A binder for this site must pair with acidic side chains, accommodate a nearby arginine and satisfy the exposed backbone of a glycine-containing loop, all in competition with water. The target is a lasso peptide biosynthesis PqqD family chaperone from Actinomyces, and the binder is an antibody Fv. All structures and mutational effects here are computed, not measured.

Target sequence: MANKKAAPLRVQTDYGEVALAPKSGKYWHLNSTAAQILDELQSGGDARSATDALVATYGISAEQASRDVASTIASLHREGLV

Starting design: VH: EVQLQQSGPELVKPGASVKMSCKASGYTSTSKVMHWVKQKPGQGLEWIGYIYVDSGYTKYNEKFKGKATLTSDKSSSTAYMELSSLTSEDSAVYYCARGADLEYWGQGTLVTVSA VL: DIVMTQSPATLSVTPGDRVSLSCRASQSINRNLHWYRQKSHESPRLLIKYAKTLASGIPSRFSGSGSGSDFTLSINSVEPEDVGVYYCQNRRNGEITFGSGTKLEIK

Binder residues are marked HC (heavy chain) or LC (light chain), and unmarked residues belong to the target. Numbering is sequential along each chain and follows no antibody scheme.

## Variant 1

LC Y50I + LC N93S replaces a tyrosine that hydrogen-bonds to Glu40 and lies against Ala53 and Ala56, and an asparagine that bonds to Arg10 and, through its backbone, Asp39. The pair greatly weakens predicted binding relative to the starting design. No reliable complex emerges, so the cost of losing these side-chain bonds can only be inferred.

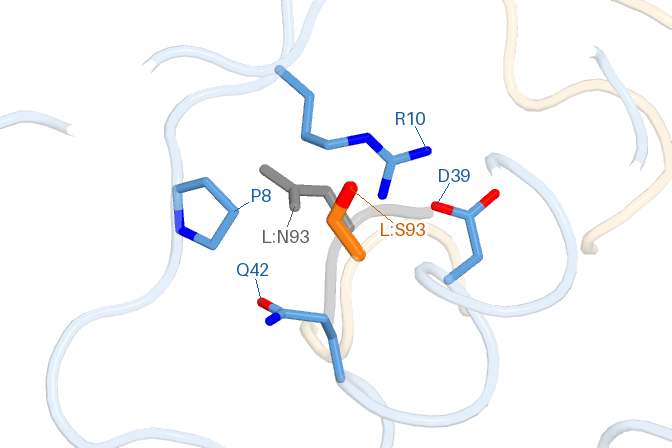
LC N93S is overlaid on the earlier pose near Arg10 and Asp39, with the old side chain gray, the new one orange and target residues blue. Dashes in these pictures mark polar contacts in a single prediction; the discussion ignores those that don't recur across predictions.

## Variant 2

LC N32K + LC G94D alters an asparagine bonded to Gln36 and Asp39, and a glycine that grazes Asp39, Gln42 and Ser43. The result is likely a far looser binder than the running best. Its placement is uncertain, but the added carboxylate may be crowded or repelled by Asp39.

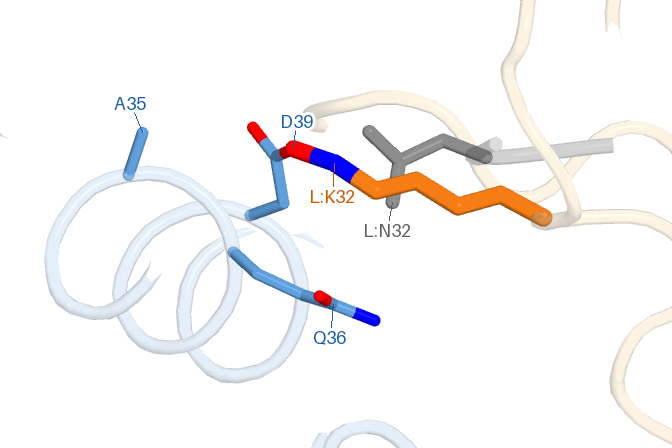
LC N32K is shown with Ala35, Gln36 and Asp39.

## Variant 3

HC S31I + LC Y50F changes a serine at the edge of Gly44 and Asp46 and removes the hydroxyl that bonds to Glu40. This is likely very detrimental to binding. No dependable pose results. Variants 1 and 3 both lack the LC Tyr50 hydroxyl, which suggests that it matters, although neither isolates it.

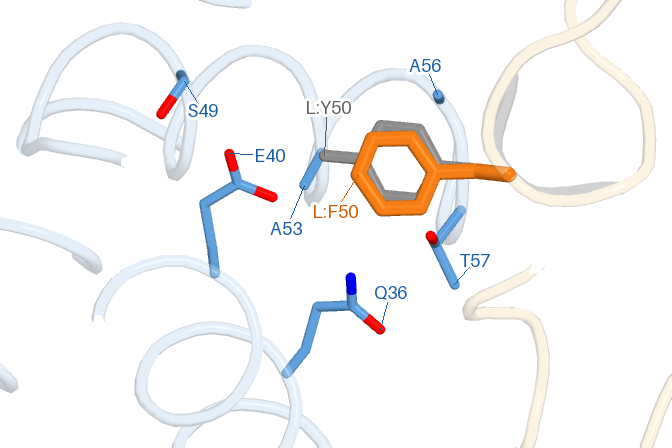
LC Y50F is overlaid on the earlier pose beside Glu40, Ala53 and Ala56.

## Variant 4

HC V33S + HC Y50H replaces a valine resting on Gly44 and a tyrosine that covers Ser43 and Gly44 while bonding to the Gln42 backbone. Against the running best, binding is predicted to be essentially unchanged. HC Ser33 adds a bond to the Gly44 backbone, while HC His50 keeps the packing but loses the Gln42 bond, so gains and losses may balance.

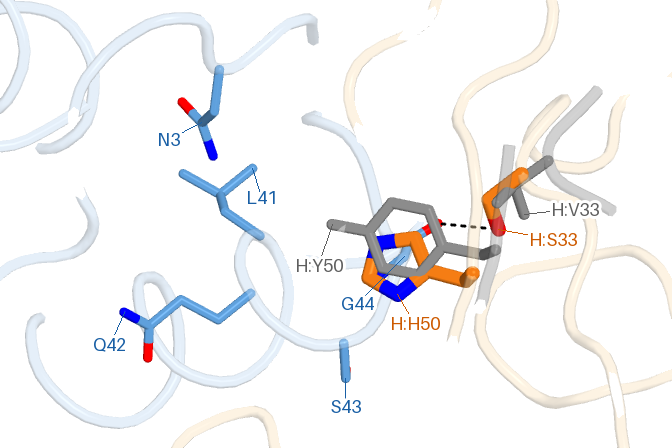
HC V33S + HC Y50H is shown with Gln42, Ser43 and Gly44.

## Variant 5

HC Y52G + LC R92A removes a tyrosine bonded to the backbone of Gly44 and Gly45, and an arginine that forms a salt bridge with Glu17 close to Arg10. Predicted binding weakens sharply. The complex cannot be placed reliably, plausibly because both chains lose an anchor at once.

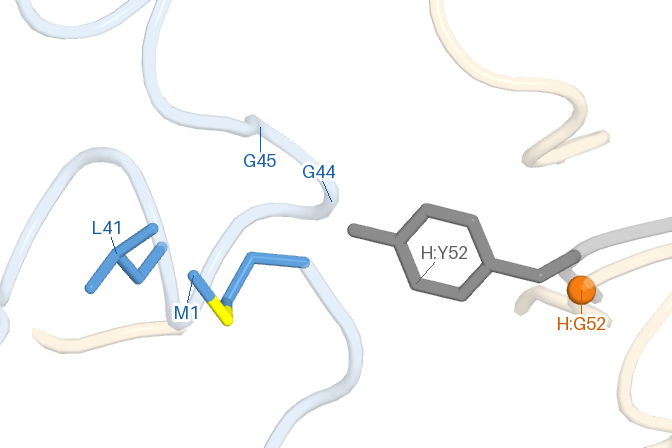
HC Y52G is overlaid on the earlier pose near Leu41, Gly44 and Gly45.

## Variant 6

HC Y50Q + LC N30Y changes the tyrosine spanning Gln42 to Gly44 and an asparagine with no persistent contact. It likely makes the binder much looser. No trustworthy pose is available, but flexible glutamine may cover the loop less well than a flat ring, or the new tyrosine may intrude.

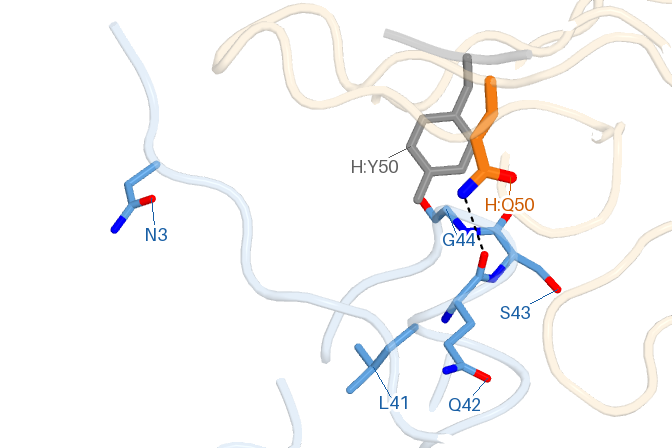
HC Y50Q is shown with Gln42, Ser43 and Gly44.

## Variant 7

LC R91K + LC N93F replaces an arginine hydrogen-bonded to Ser43 and the asparagine that engages Arg10 and Asp39. The pair is likely beneficial for binding and becomes the running best. LC Lys91 forms a salt bridge with Glu40 and rests on Ser43, while LC Phe93 lies against Arg10 and retains the backbone bond to Asp39. HC Tyr57 also gains contacts with Asn3 and Lys4. Both charge pairing and aromatic packing against arginine may contribute.

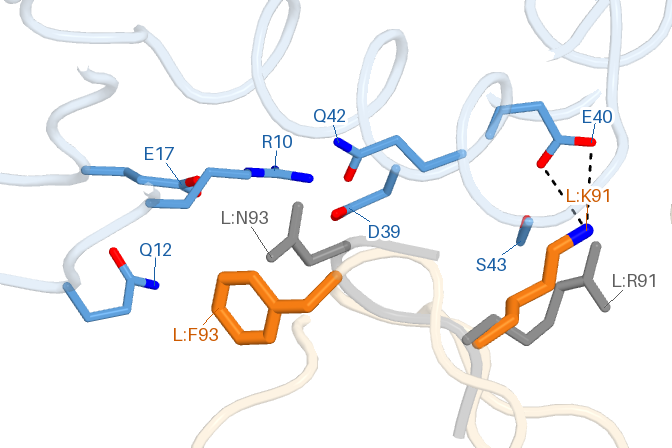
LC R91K + LC N93F is shown with Arg10, Asp39, Glu40 and Ser43.

## Variant 8

HC V33T + LC N32H changes the valine on Gly44 and the asparagine that here bonds to Gln36. It is predicted to leave the binder about equal to the running best. HC Thr33 bonds to the Gly44 backbone, and LC His32 trades hydrogen bonding for packing against Gln36 and Asp39. Both positions appear to tolerate some variety.

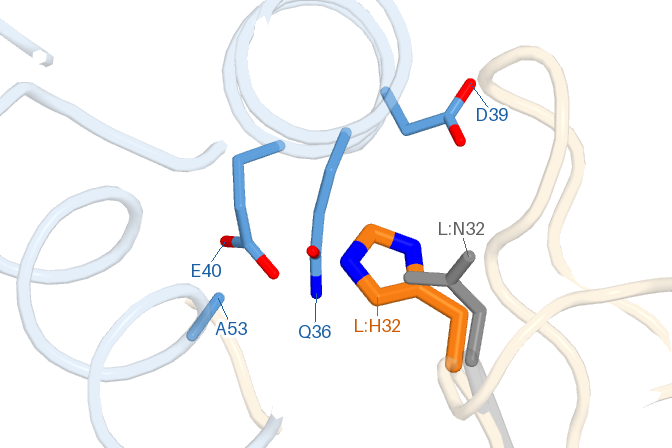
LC N32H is shown with Gln36, Asp39 and Glu40.

## Variant 9

LC R31K + LC G94L replaces an arginine bonded to the backbone of Ala56 and Thr57, and the glycine near Asp39, Gln42 and Ser43. Modelled binding weakens greatly, and the docking becomes uncertain. Leucine may not fit where glycine does, and lysine may not reproduce arginine's bonds.

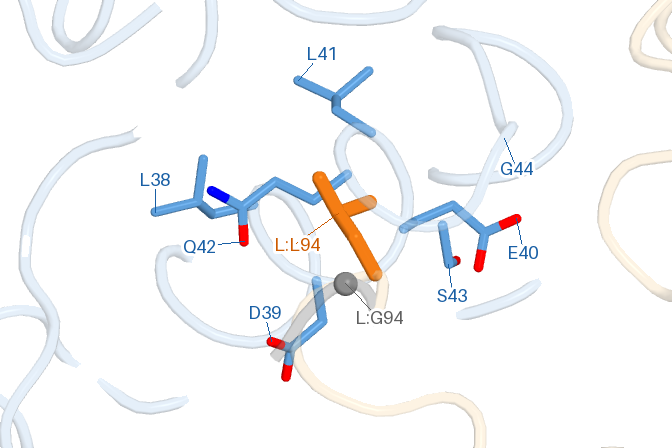
LC G94L is overlaid on the earlier pose beside Asp39, Gln42 and Ser43.

## Variant 10

HC S29Q + HC Y50W alters a serine bonded to Arg48 and the tyrosine over Gln42 to Gly44. The binder is likely neither tighter nor looser. HC Gln29 only brushes Arg48, whereas HC Trp50 preserves the Gln42 backbone bond and the packing against Ser43 and Gly44. Another aromatic donor apparently serves equally well.

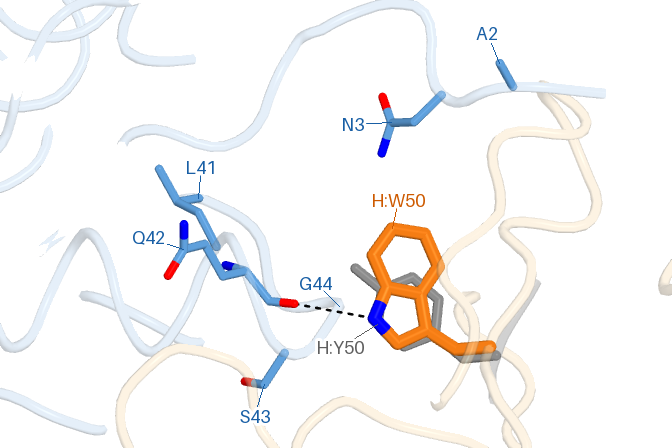
HC Y50W is shown with Gln42, Ser43 and Gly44.

## Variant 11

HC K32Y + LC T53A changes a lysine without stable target contact and a threonine that skims Ala56. It is likely beneficial for binding, and both mutations are carried forward. HC Tyr32 likewise has no lasting contact, and LC Ala53 still only skims Ala56. The contacts do not explain the gain.

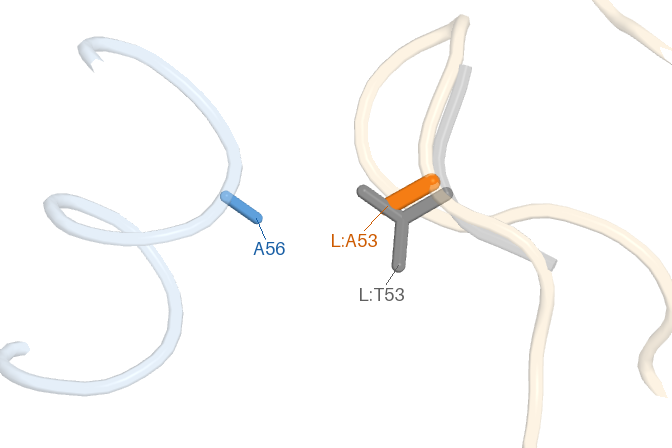
LC T53A is shown beside Ala56.

## Variant 12

HC A100L + LC G94R enlarges an alanine lightly touching Glu40, Ser43 to Gly45 and Ser49, and the glycine beside Asp39, Gln42 and Ser43. Against the running best, the prediction is a much poorer binder. HC Leu100 meets Gly44 and LC Arg94 grazes Gln42, but the pose shifts, and HC Val33 and HC Tyr50 lose contacts. The added bulk probably displaces the target.

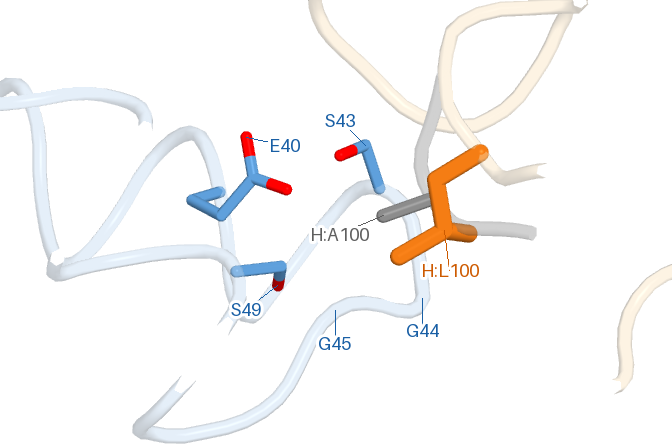
HC A100L is shown with Glu40, Gly44 and Ser49.

## Variant 13

HC S31D + HC Y50F changes a serine just reaching Asp46 and removes the hydroxyl bonded to the Gln42 backbone. It has no appreciable effect on predicted binding. HC Asp31 makes no lasting contact, and HC Phe50 still covers Ser43 and Gly44. As in variant 4, the ring seems to matter more than the hydrogen bond.

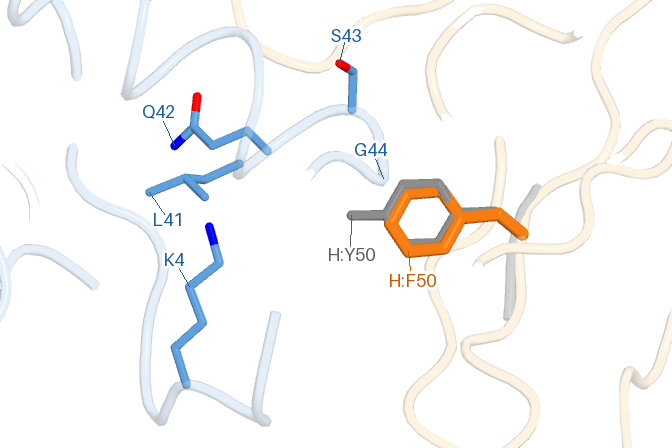
HC Y50F is shown with Gln42, Ser43 and Gly44.

## Variant 14

HC D101N + LC N32M replaces an aspartate close to the similarly charged Glu40, and the asparagine bonded to Gln36 and Asp39. It likely makes a tighter binder and becomes the running best. HC Asn101 lightly contacts Glu40, and LC Met32 lies along Gln36 and Asp39. Relief of repulsion is a plausible cause, but it cannot be separated from the methionine packing.

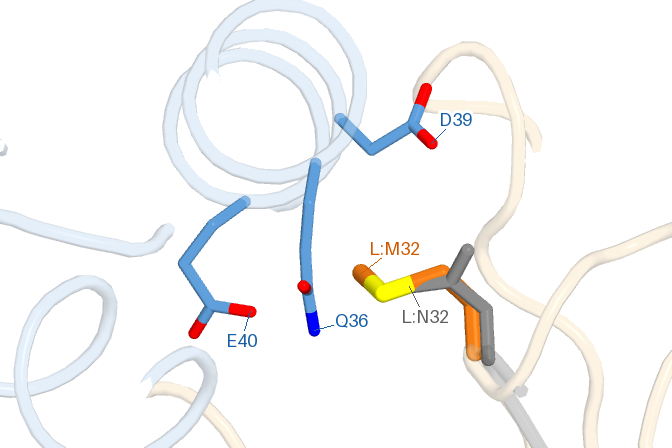
LC N32M is shown with Gln36, Asp39 and Glu40.

## Variant 15

HC Y52R + HC A100P changes a tyrosine that contacts Ala2 and Gly44 and bonds to the Gly45 backbone, and the alanine bordering that loop. The pair is likely neutral for binding and is not retained. HC Arg52 bonds to the backbone of Leu41 and Gly45 and rests on Gly44, apparently taking over the tyrosine's role. The compact HC Pro100 sits against Ser49.

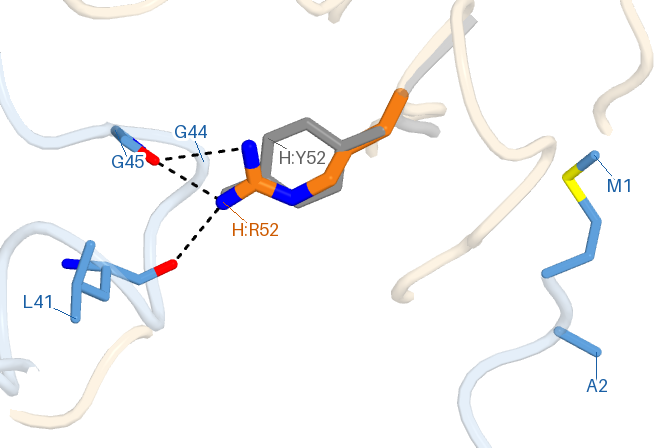
HC Y52R is shown with Leu41, Gly44 and Gly45.

## Variant 16

LC R92Y + LC G94T replaces an arginine that now bonds to Gln12 and forms salt bridges with Glu17 and Asp39, and the glycine near Gln42 and Ser43. It is predicted to leave a far poorer binder than the running best. With no reliable pose, lost charge pairing and crowding at LC position 94 both remain possible causes.

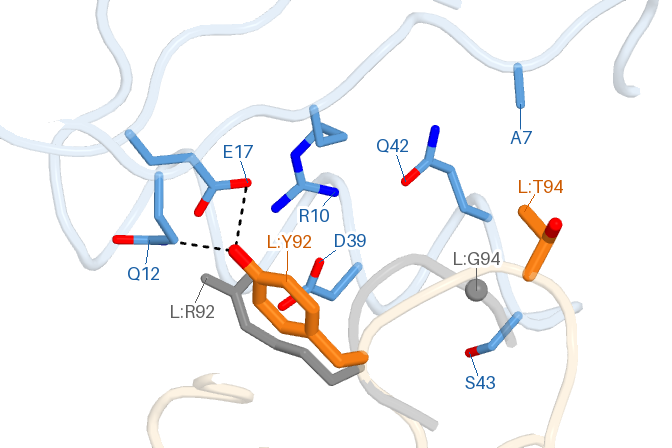
LC R92Y + LC G94T is shown with Gln12, Glu17, Asp39 and Ser43.

## Final design

The overall best is variant 14, which carries HC K32Y + HC D101N + LC N32M + LC T53A + LC R91K + LC N93F. It is predicted to bind far better than the starting design, with a confidently modelled interface.

Final sequence: VH: EVQLQQSGPELVKPGASVKMSCKASGYTSTSYVMHWVKQKPGQGLEWIGYIYVDSGYTKYNEKFKGKATLTSDKSSSTAYMELSSLTSEDSAVYYCARGANLEYWGQGTLVTVSA VL: DIVMTQSPATLSVTPGDRVSLSCRASQSINRMLHWYRQKSHESPRLLIKYAKALASGIPSRFSGSGSGSDFTLSINSVEPEDVGVYYCQNKRFGEITFGSGTKLEIK

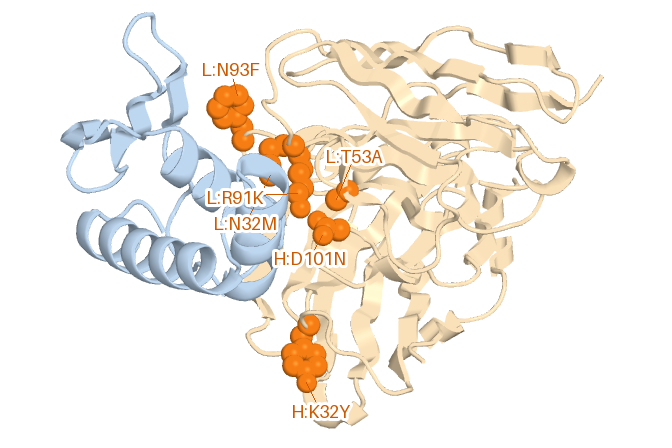
The final complex has the target in pale blue, the binder in pale orange and side chains that differ from the start as orange spheres.

Because every mutation comes paired with another, preferences at single positions are inferences. Around the target's acids, the predictions favor cations and hydrogen-bond donors: LC Lys91 and the LC Tyr50 hydroxyl at Glu40, a neutral HC Asn101 nearby, and LC Arg92 at Glu17 and Asp39. Packing is supplied by LC Phe93 against Arg10, LC Met32 along Gln36 and Asp39, LC Ile96 on Ser43 and LC Arg31 on Thr57.

Along Gln42 to Gly45, the predictions favor an aromatic ring at HC position 50, a long backbone-bonding side chain such as tyrosine or arginine at HC position 52, and compact residues at HC positions 33 and 100. They argue against placing an acid beside Glu40, removing the LC Tyr50 hydroxyl or the LC Arg92 charge and, most consistently, adding a side chain at LC Gly94.